An arginine stood out at this binding site, offering its charged tip to glutamates of the starting binder while also resting against a phenylalanine. It belonged to the target, a tyrosine-type recombinase/integrase from Blautia, whose sequence here may cover only one domain.

Target: MPPSPDDVKRFLLASEKPKVRLAISMLYATGMRLDELCHLRCADIIHSSMKIYIRHSKNHSDRYVPLTESIWQMILDYWYTFPAPERPREWLFTQQTRLDHPMDKQWIQREVLLLRRSLGMDSRISAHSFRHAYATRCYENGMDLLTLKAYLGHSSINSTCIYVRLAASYKEGFVNPFDQLEGGM

Starting minibinder, 70 residues: MSEAVRRLTLAFIDFEADRDERGEPDDISPVELFERFGEYLRARGLFRDENDPIVQVFRRLFREFRRESQ

In silico complex, binder last:
Amino acid sequence: MPPSPDDVKRFLLASEKPKVRLAISMLYATGMRLDELCHLRCADIIHSSMKIYIRHSKNHSDRYVPLTESIWQMILDYWYTFPAPERPREWLFTQQTRLDHPMDKQWIQREVLLLRRSLGMDSRISAHSFRHAYATRCYENGMDLLTLKAYLGHSSINSTCIYVRLAASYKEGFVNPFDQLEGGM
Amino acid sequence: MSEAVRRLTLAFIDFEADRDERGEPDDISPVELFERFGEYLRARGLFRDENDPIVQVFRRLFREFRRESQ
């Protein structure tokens, strides 16, 4: 089971480091993989079109996901916590003093583990759990399954067949376009 | 609206998330993937018994995939 919305709020309220708080928020808001988050480039956050371009070199699952204004504001707030010469440039998330190095995946995994333990939460919760929670909540909120699959970067054609069948099983009220012709037949 | 289809879909989302976290390759057939999903459902106890409506939905979809995989 993914963490509940209340659990996610508790993680966010307990995180004292702005980098960790923003990282968790973005995993939950976009569903990107942790590796993708660590390598997210400032240039790929596109406020003018309200999109984030997610790069994934391993299986060609690059994609755009929606950017929300609230996440955009959190990114700005984070960026402005730095003195100007130390602000992120290429990578949004950097190693402490090394702007040319993306955040270490193991470091953020450890930070989430420490938060989980301090909150007394289920031992199975990890940084990946926020991506899982994104998927579950989006489906519960009515997101189309093929859209969800695309946003998650699931490029497998074979799993698409199952998603299509599940989506078709849920559909009611199929209307044949022939029956929609004006004037009838 | 079928609650059984909703329950099965949420279980499939969970199943795919678990596979993604483990880095499972995606070159298996839809039939084989659905077989593994069925094993996941049993292992996680995601239905009450053989009369649970999600079992009926699962079996219907599985039969369709098996016929298509000739």

All structures were computed, not measured, so every effect on binding is a prediction.

That arginine, target R165, faced binder helix 3. Helix 1 ran along the target, while the following loop and helix 2 met the region around target N158. Below, residues belong to the binder unless marked as the target's, and the parent is the best design at that point.

## Trial 1: L10T/D20F

L10T/D20F was predicted to be detrimental to binding relative to the parent, and was dropped. In helix 1, L10 had rested on target Y139, and D20 had formed salt bridges with target R33 and R131. The variant could not be placed reliably on the target. Lost packing or lost charge pairing could have been responsible.

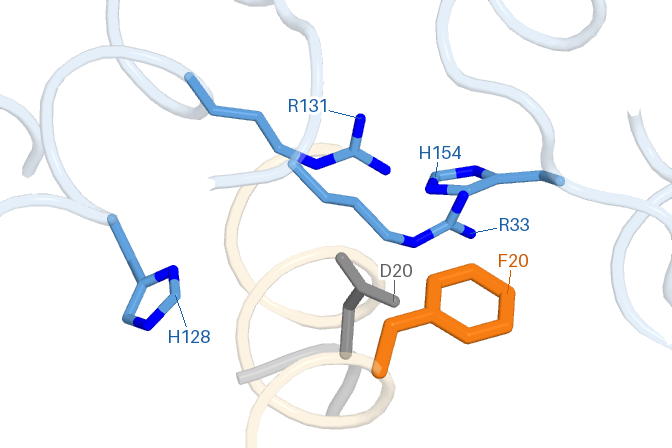
D20F near target R33, H128, R131 and H154, with the old side chain gray, the new one orange and target residues blue. Throughout, dashed lines are the polar contacts of just the one model drawn; the text counts only contacts that most of the models share.

## Trial 2: M1L/E68S

In simulations, the M1L/E68S variant bound about as favorably as the parent, which was retained. Neither residue at the N-terminus held a lasting target contact. In helix 3, serine replaced the salt bridge to target R165 with a hydrogen bond, suggesting that this charge was dispensable.

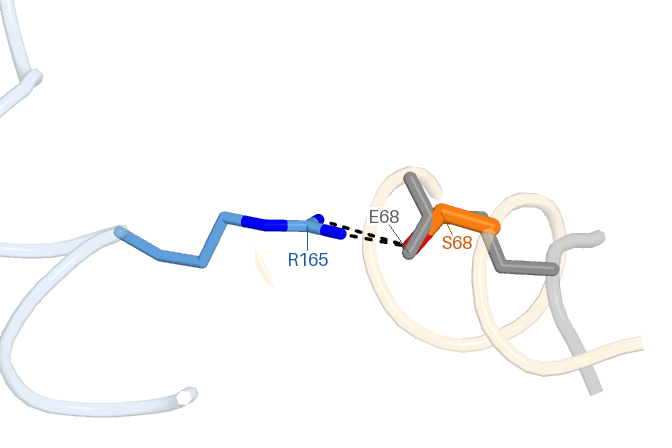
E68S beside target R165.

## Trial 3: V5S/F65L

Here V5S/F65L kept predicted binding steady and was not adopted. Serine gave up the packing of V5, in helix 1, against target S169 and Y170. In helix 3, F65 had covered target C161, I162 and R165, whereas leucine reached only the arginine. Either these contacts mattered little or the mutations offset each other.

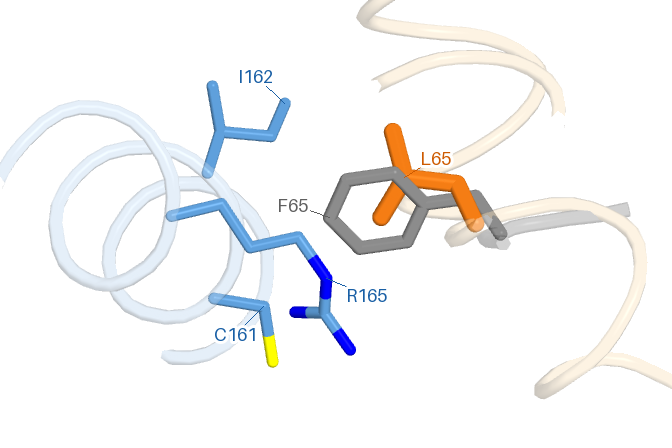
F65L with target C161, I162 and R165.

## Trial 4: F65N

F65N was predicted to benefit binding, and the variant became the parent. The small, polar asparagine only grazed target C161 and R165, but D27 gained a backbone hydrogen bond to target N158, and L61 settled against target L166. Replacing the ring may have improved the fit elsewhere, although leucine, paired with V5S, had brought no net gain.

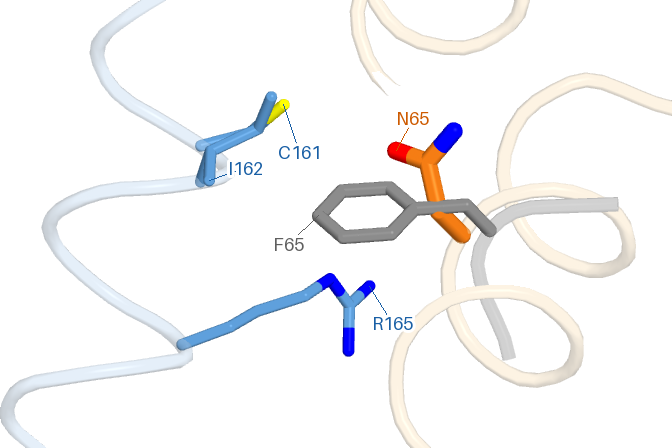
F65N with target C161, I162 and R165.

## Trial 5: E16Q

The modelled E16Q variant bound about as well as the parent and was set aside. In helix 1, E16 had brushed target H154 and Y163, and glutamine hydrogen-bonded to that tyrosine. D20 gained a hydrogen bond to target H154, and D26 one to the backbone of target S156. However, D20 lost its salt bridge to target R33, perhaps cancelling the gains.

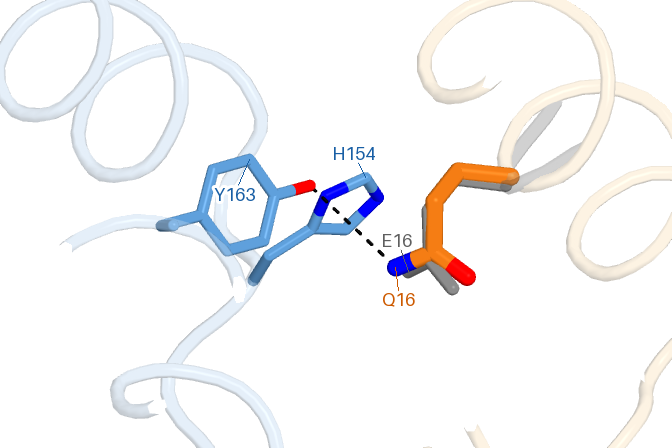
E16Q near target H154 and Y163.

## Trial 6: V5F

Here V5F lowered predicted binding and was discarded. Both valine and phenylalanine lay against target S169 and Y170, so the contacts did not explain the loss. The start of helix 1 may have had too little room for a ring.

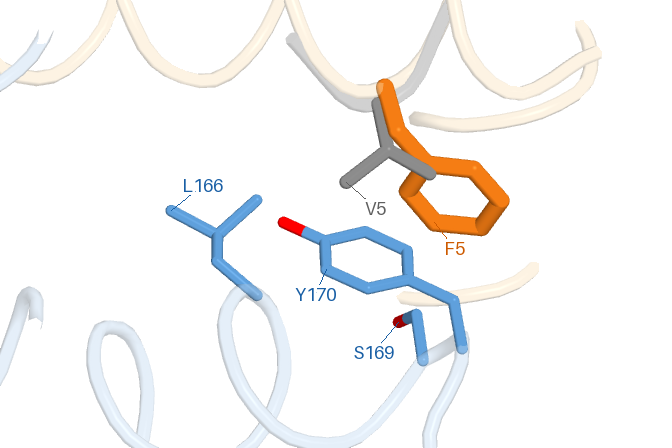
V5F with target L166, S169 and Y170.

## Trial 7: D26E/N65V

D26E/N65V was computed to be beneficial relative to the parent, and both mutations were carried forward. In the loop, D26 had hydrogen-bonded to target N59 and leaned on target S156. The longer glutamate instead formed a salt bridge with target R33, while keeping a backbone hydrogen bond to target S156. In helix 3, valine packed against target R165, which asparagine had only skimmed. Charge pairing, nonpolar packing or both could have helped.

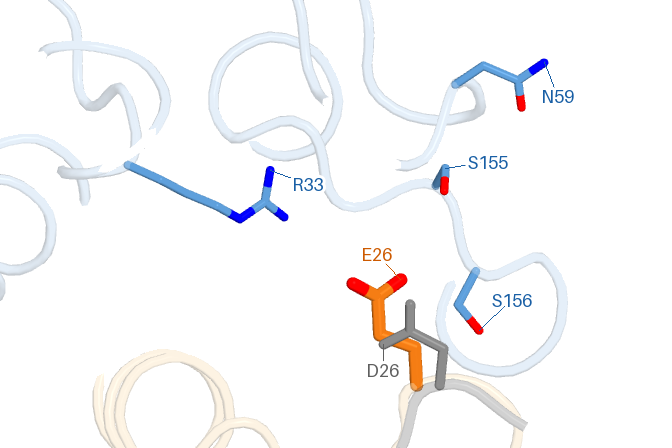
D26E among target R33, N59, S155 and S156.

## Trial 8: E68Q

In simulations, the E68Q variant bound about as favorably as the parent, which stayed. The salt bridge from helix 3 to target R165 faded to a slight contact. As with serine earlier, the charge seemed unnecessary, perhaps because E64 could pair with the same arginine.

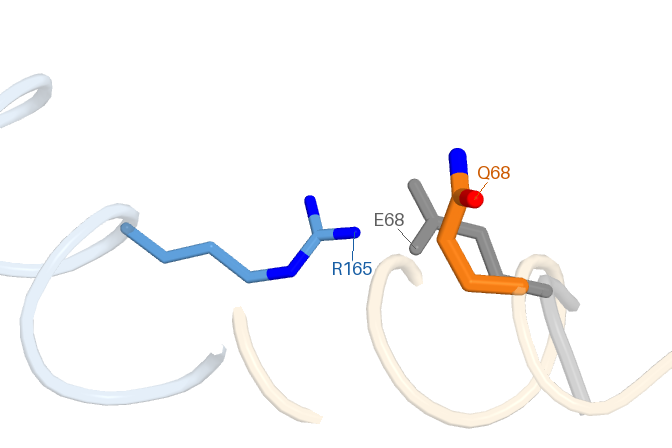
E68Q beside target R165.

## Trial 9: I28Q

I28Q weakened predicted binding and was rejected. The loop backbone at I28 had hydrogen-bonded to target N158, which glutamine hardly touched. E26 lost its salt bridge to target R33 and traded its backbone bond to target S156 for other contacts with that serine, while L33 gained packing on target N158. Since glutamine has the same backbone groups, the branched isoleucine probably helped by holding the loop in shape.

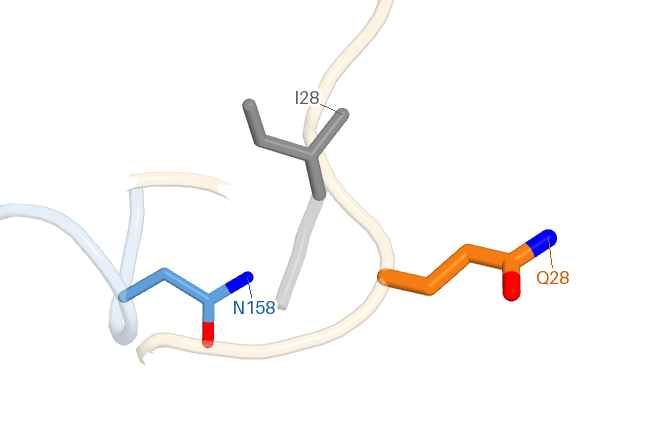
I28Q beside target N158.

## Trial 10: L61I

L61I was predicted to be neutral for binding and was not kept. In helix 3, leucine had rested on target L166, and isoleucine contacted target R165 as well. Either nonpolar shape apparently suited this surface.

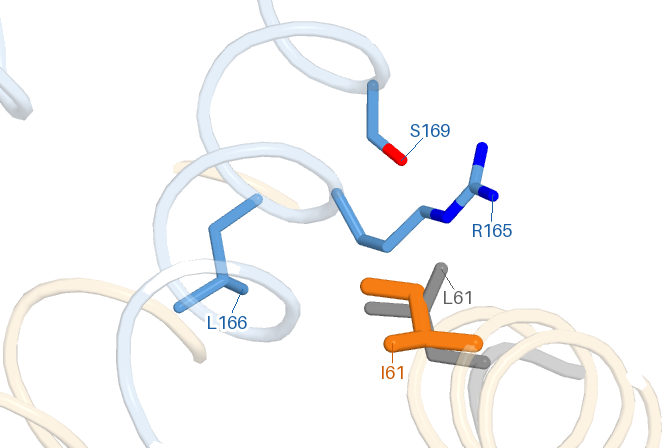
L61I with target R165, L166 and S169.

## Trial 11: F12W/P30A

In the modelled complex, F12W/P30A bound about as well as the parent, and neither mutation was retained. Tryptophan preserved the packing of helix 1 against target I162, Y163 and L166, adding a hydrogen bond to the tyrosine. In helix 2, proline had sat against target N158 and C161, while alanine only grazed these and target I162. The patch facing position 12 seemed to accept either aromatic side chain.

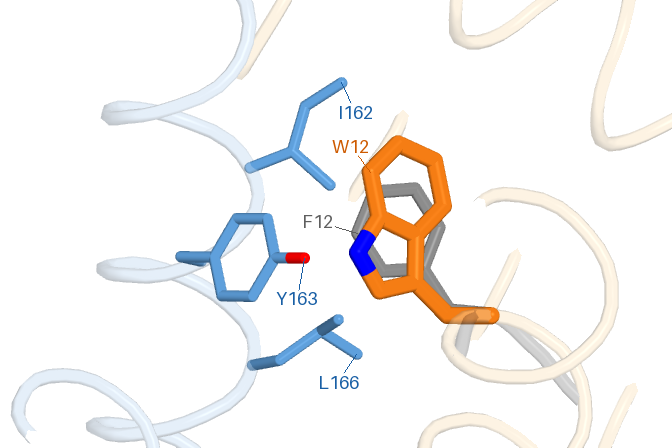
F12W with target I162, Y163 and L166.

## Trial 12: D20E

Here D20E raised predicted binding and entered the parent. This helix 1 position kept its salt bridges to target R33 and R131 and lost a hydrogen bond to target H154, so the contacts alone did not explain the gain. Glutamate's extra methylene may have let the carboxylate meet the arginines with better geometry.

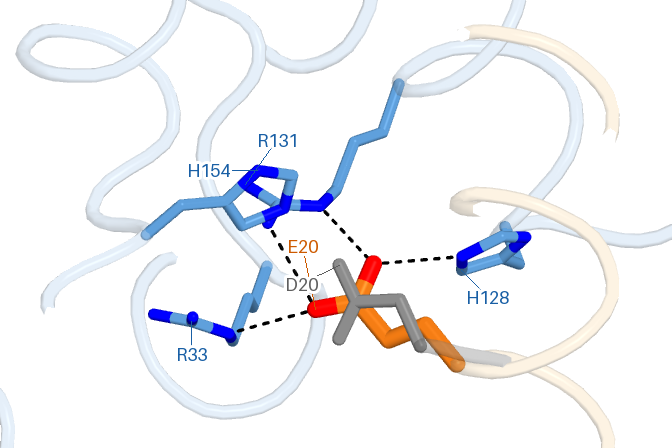
D20E among target R33, H128, R131 and H154.

## Trial 13: E20G

E20G was predicted to be severely detrimental to binding, so glutamate stayed. Glycine lost the salt bridges to target R33 and R131 and made no lasting contact in their place. This isolated change pointed to a need for an acid here, although glycine's flexibility may also have weakened helix 1.

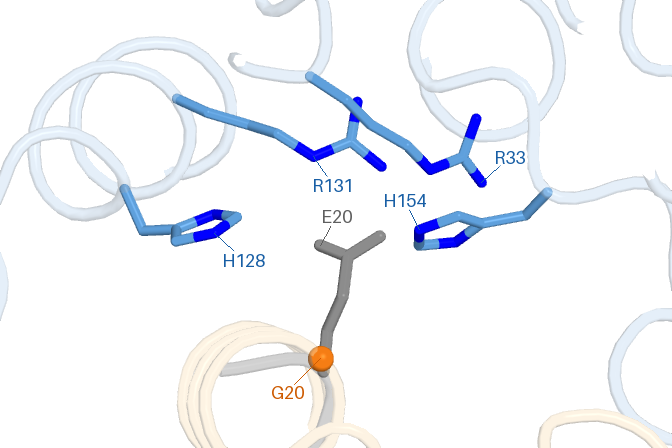
E20G among target R33, H128, R131 and H154.

## Trial 14: S29A

In simulations, the S29A variant bound much like the parent and was left behind. Both loop residues only brushed target N158, suggesting that the hydroxyl contributed little. E26 gained hydrogen bonds to the backbone of target S155 and S156 and packed against the latter, without evident benefit.

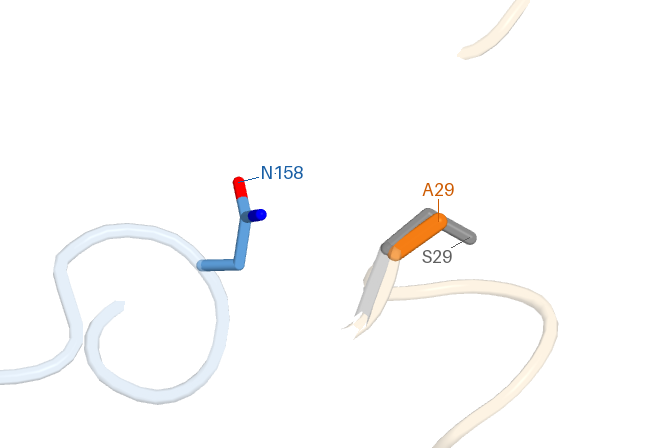
S29A beside target N158.

## Trial 15: E16M

Here E16M held predicted binding steady and was not adopted. Like glutamate, methionine made only glancing contact with target H154 and Y163, and it also skimmed target S159. Acidic, amide and nonpolar side chains had all fared alike, suggesting a permissive spot on helix 1.

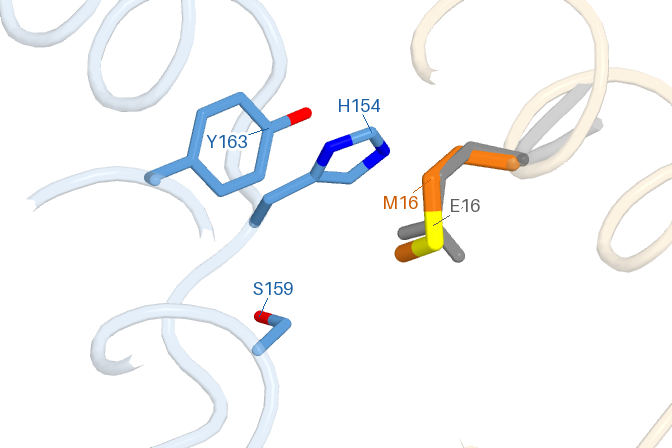
E16M near target H154, S159 and Y163.

## Trial 16: P30A

P30A alone was computed to be neutral, leaving the parent unchanged. Proline's packing against target N158 and C161 gave way to light contact with target N158 and I162. As in trial 11, the start of helix 2 did not seem to require the ring.

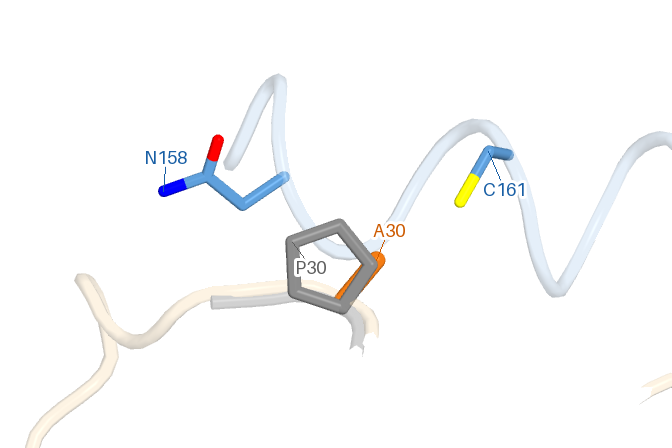
P30A with target N158 and C161.

## Trial 17: E21R

The modelled E21R variant bound about as favorably as the parent and was not kept. In helix 1, E21 had hydrogen-bonded to target S126 and lain against target H128, whereas arginine merely brushed that histidine. Tolerance of a charge reversal suggested that these contacts were peripheral.

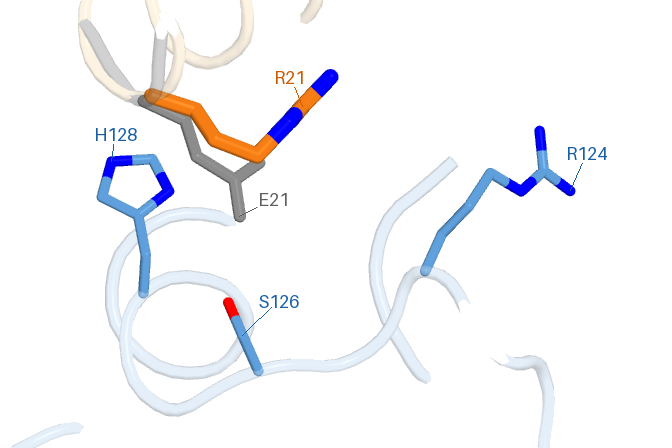
E21R near target R124, S126 and H128.

## Trial 18: E21S

E21S left predicted binding steady, and the parent stood. Serine maintained contact with target H128 but lost the hydrogen bond to target S126, again implying that this bond added little.

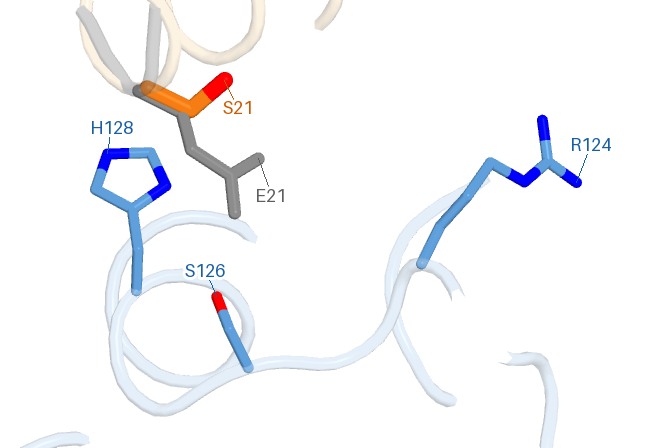
E21S near target R124, S126 and H128.

## The final design and the target's preferences

The best design carried D20E/D26E/F65V, with position 65 changed by way of asparagine, and was predicted to bind far better than the start.

Final sequence: MSEAVRRLTLAFIDFEADREERGEPEDISPVELFERFGEYLRARGLFRDENDPIVQVFRRLFREVRRESQ

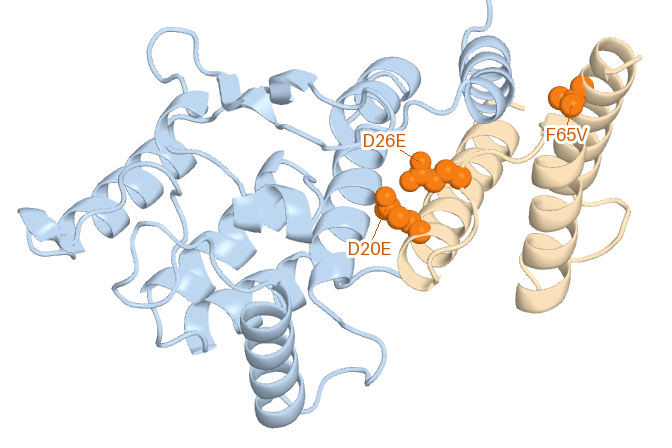
The final complex, with the target pale blue, the binder pale orange and the side chains from D20E/D26E/F65V as orange spheres.

The predictions most clearly favored an acid at position 20, preferably glutamate, facing target R33 and R131. They also favored isoleucine over glutamine at 28, where the backbone met target N158. At 65, asparagine was preferred to phenylalanine, and valine was favored further in combination with E26. The basis of that last gain remained uncertain, since in the final model E26 hydrogen-bonded to target N59 instead of pairing with target R33, and V65 made no steady contact.

Packing completed the interface. T9, L10 and I13 gathered around target Y139, while L8, F12, L33, F34 and L61 covered the patch around target I162 and L166, though most were never varied. Either aromatic tried at 12 and either aliphatic at 61 served, and positions 16, 21, 29, 30 and 68 tolerated their substitutions. Overall, the predictions favored a binder with this largely nonpolar face and glutamate at 20, avoiding a bulky ring at 5, glutamine at 28 and, above all, loss of the acid at 20.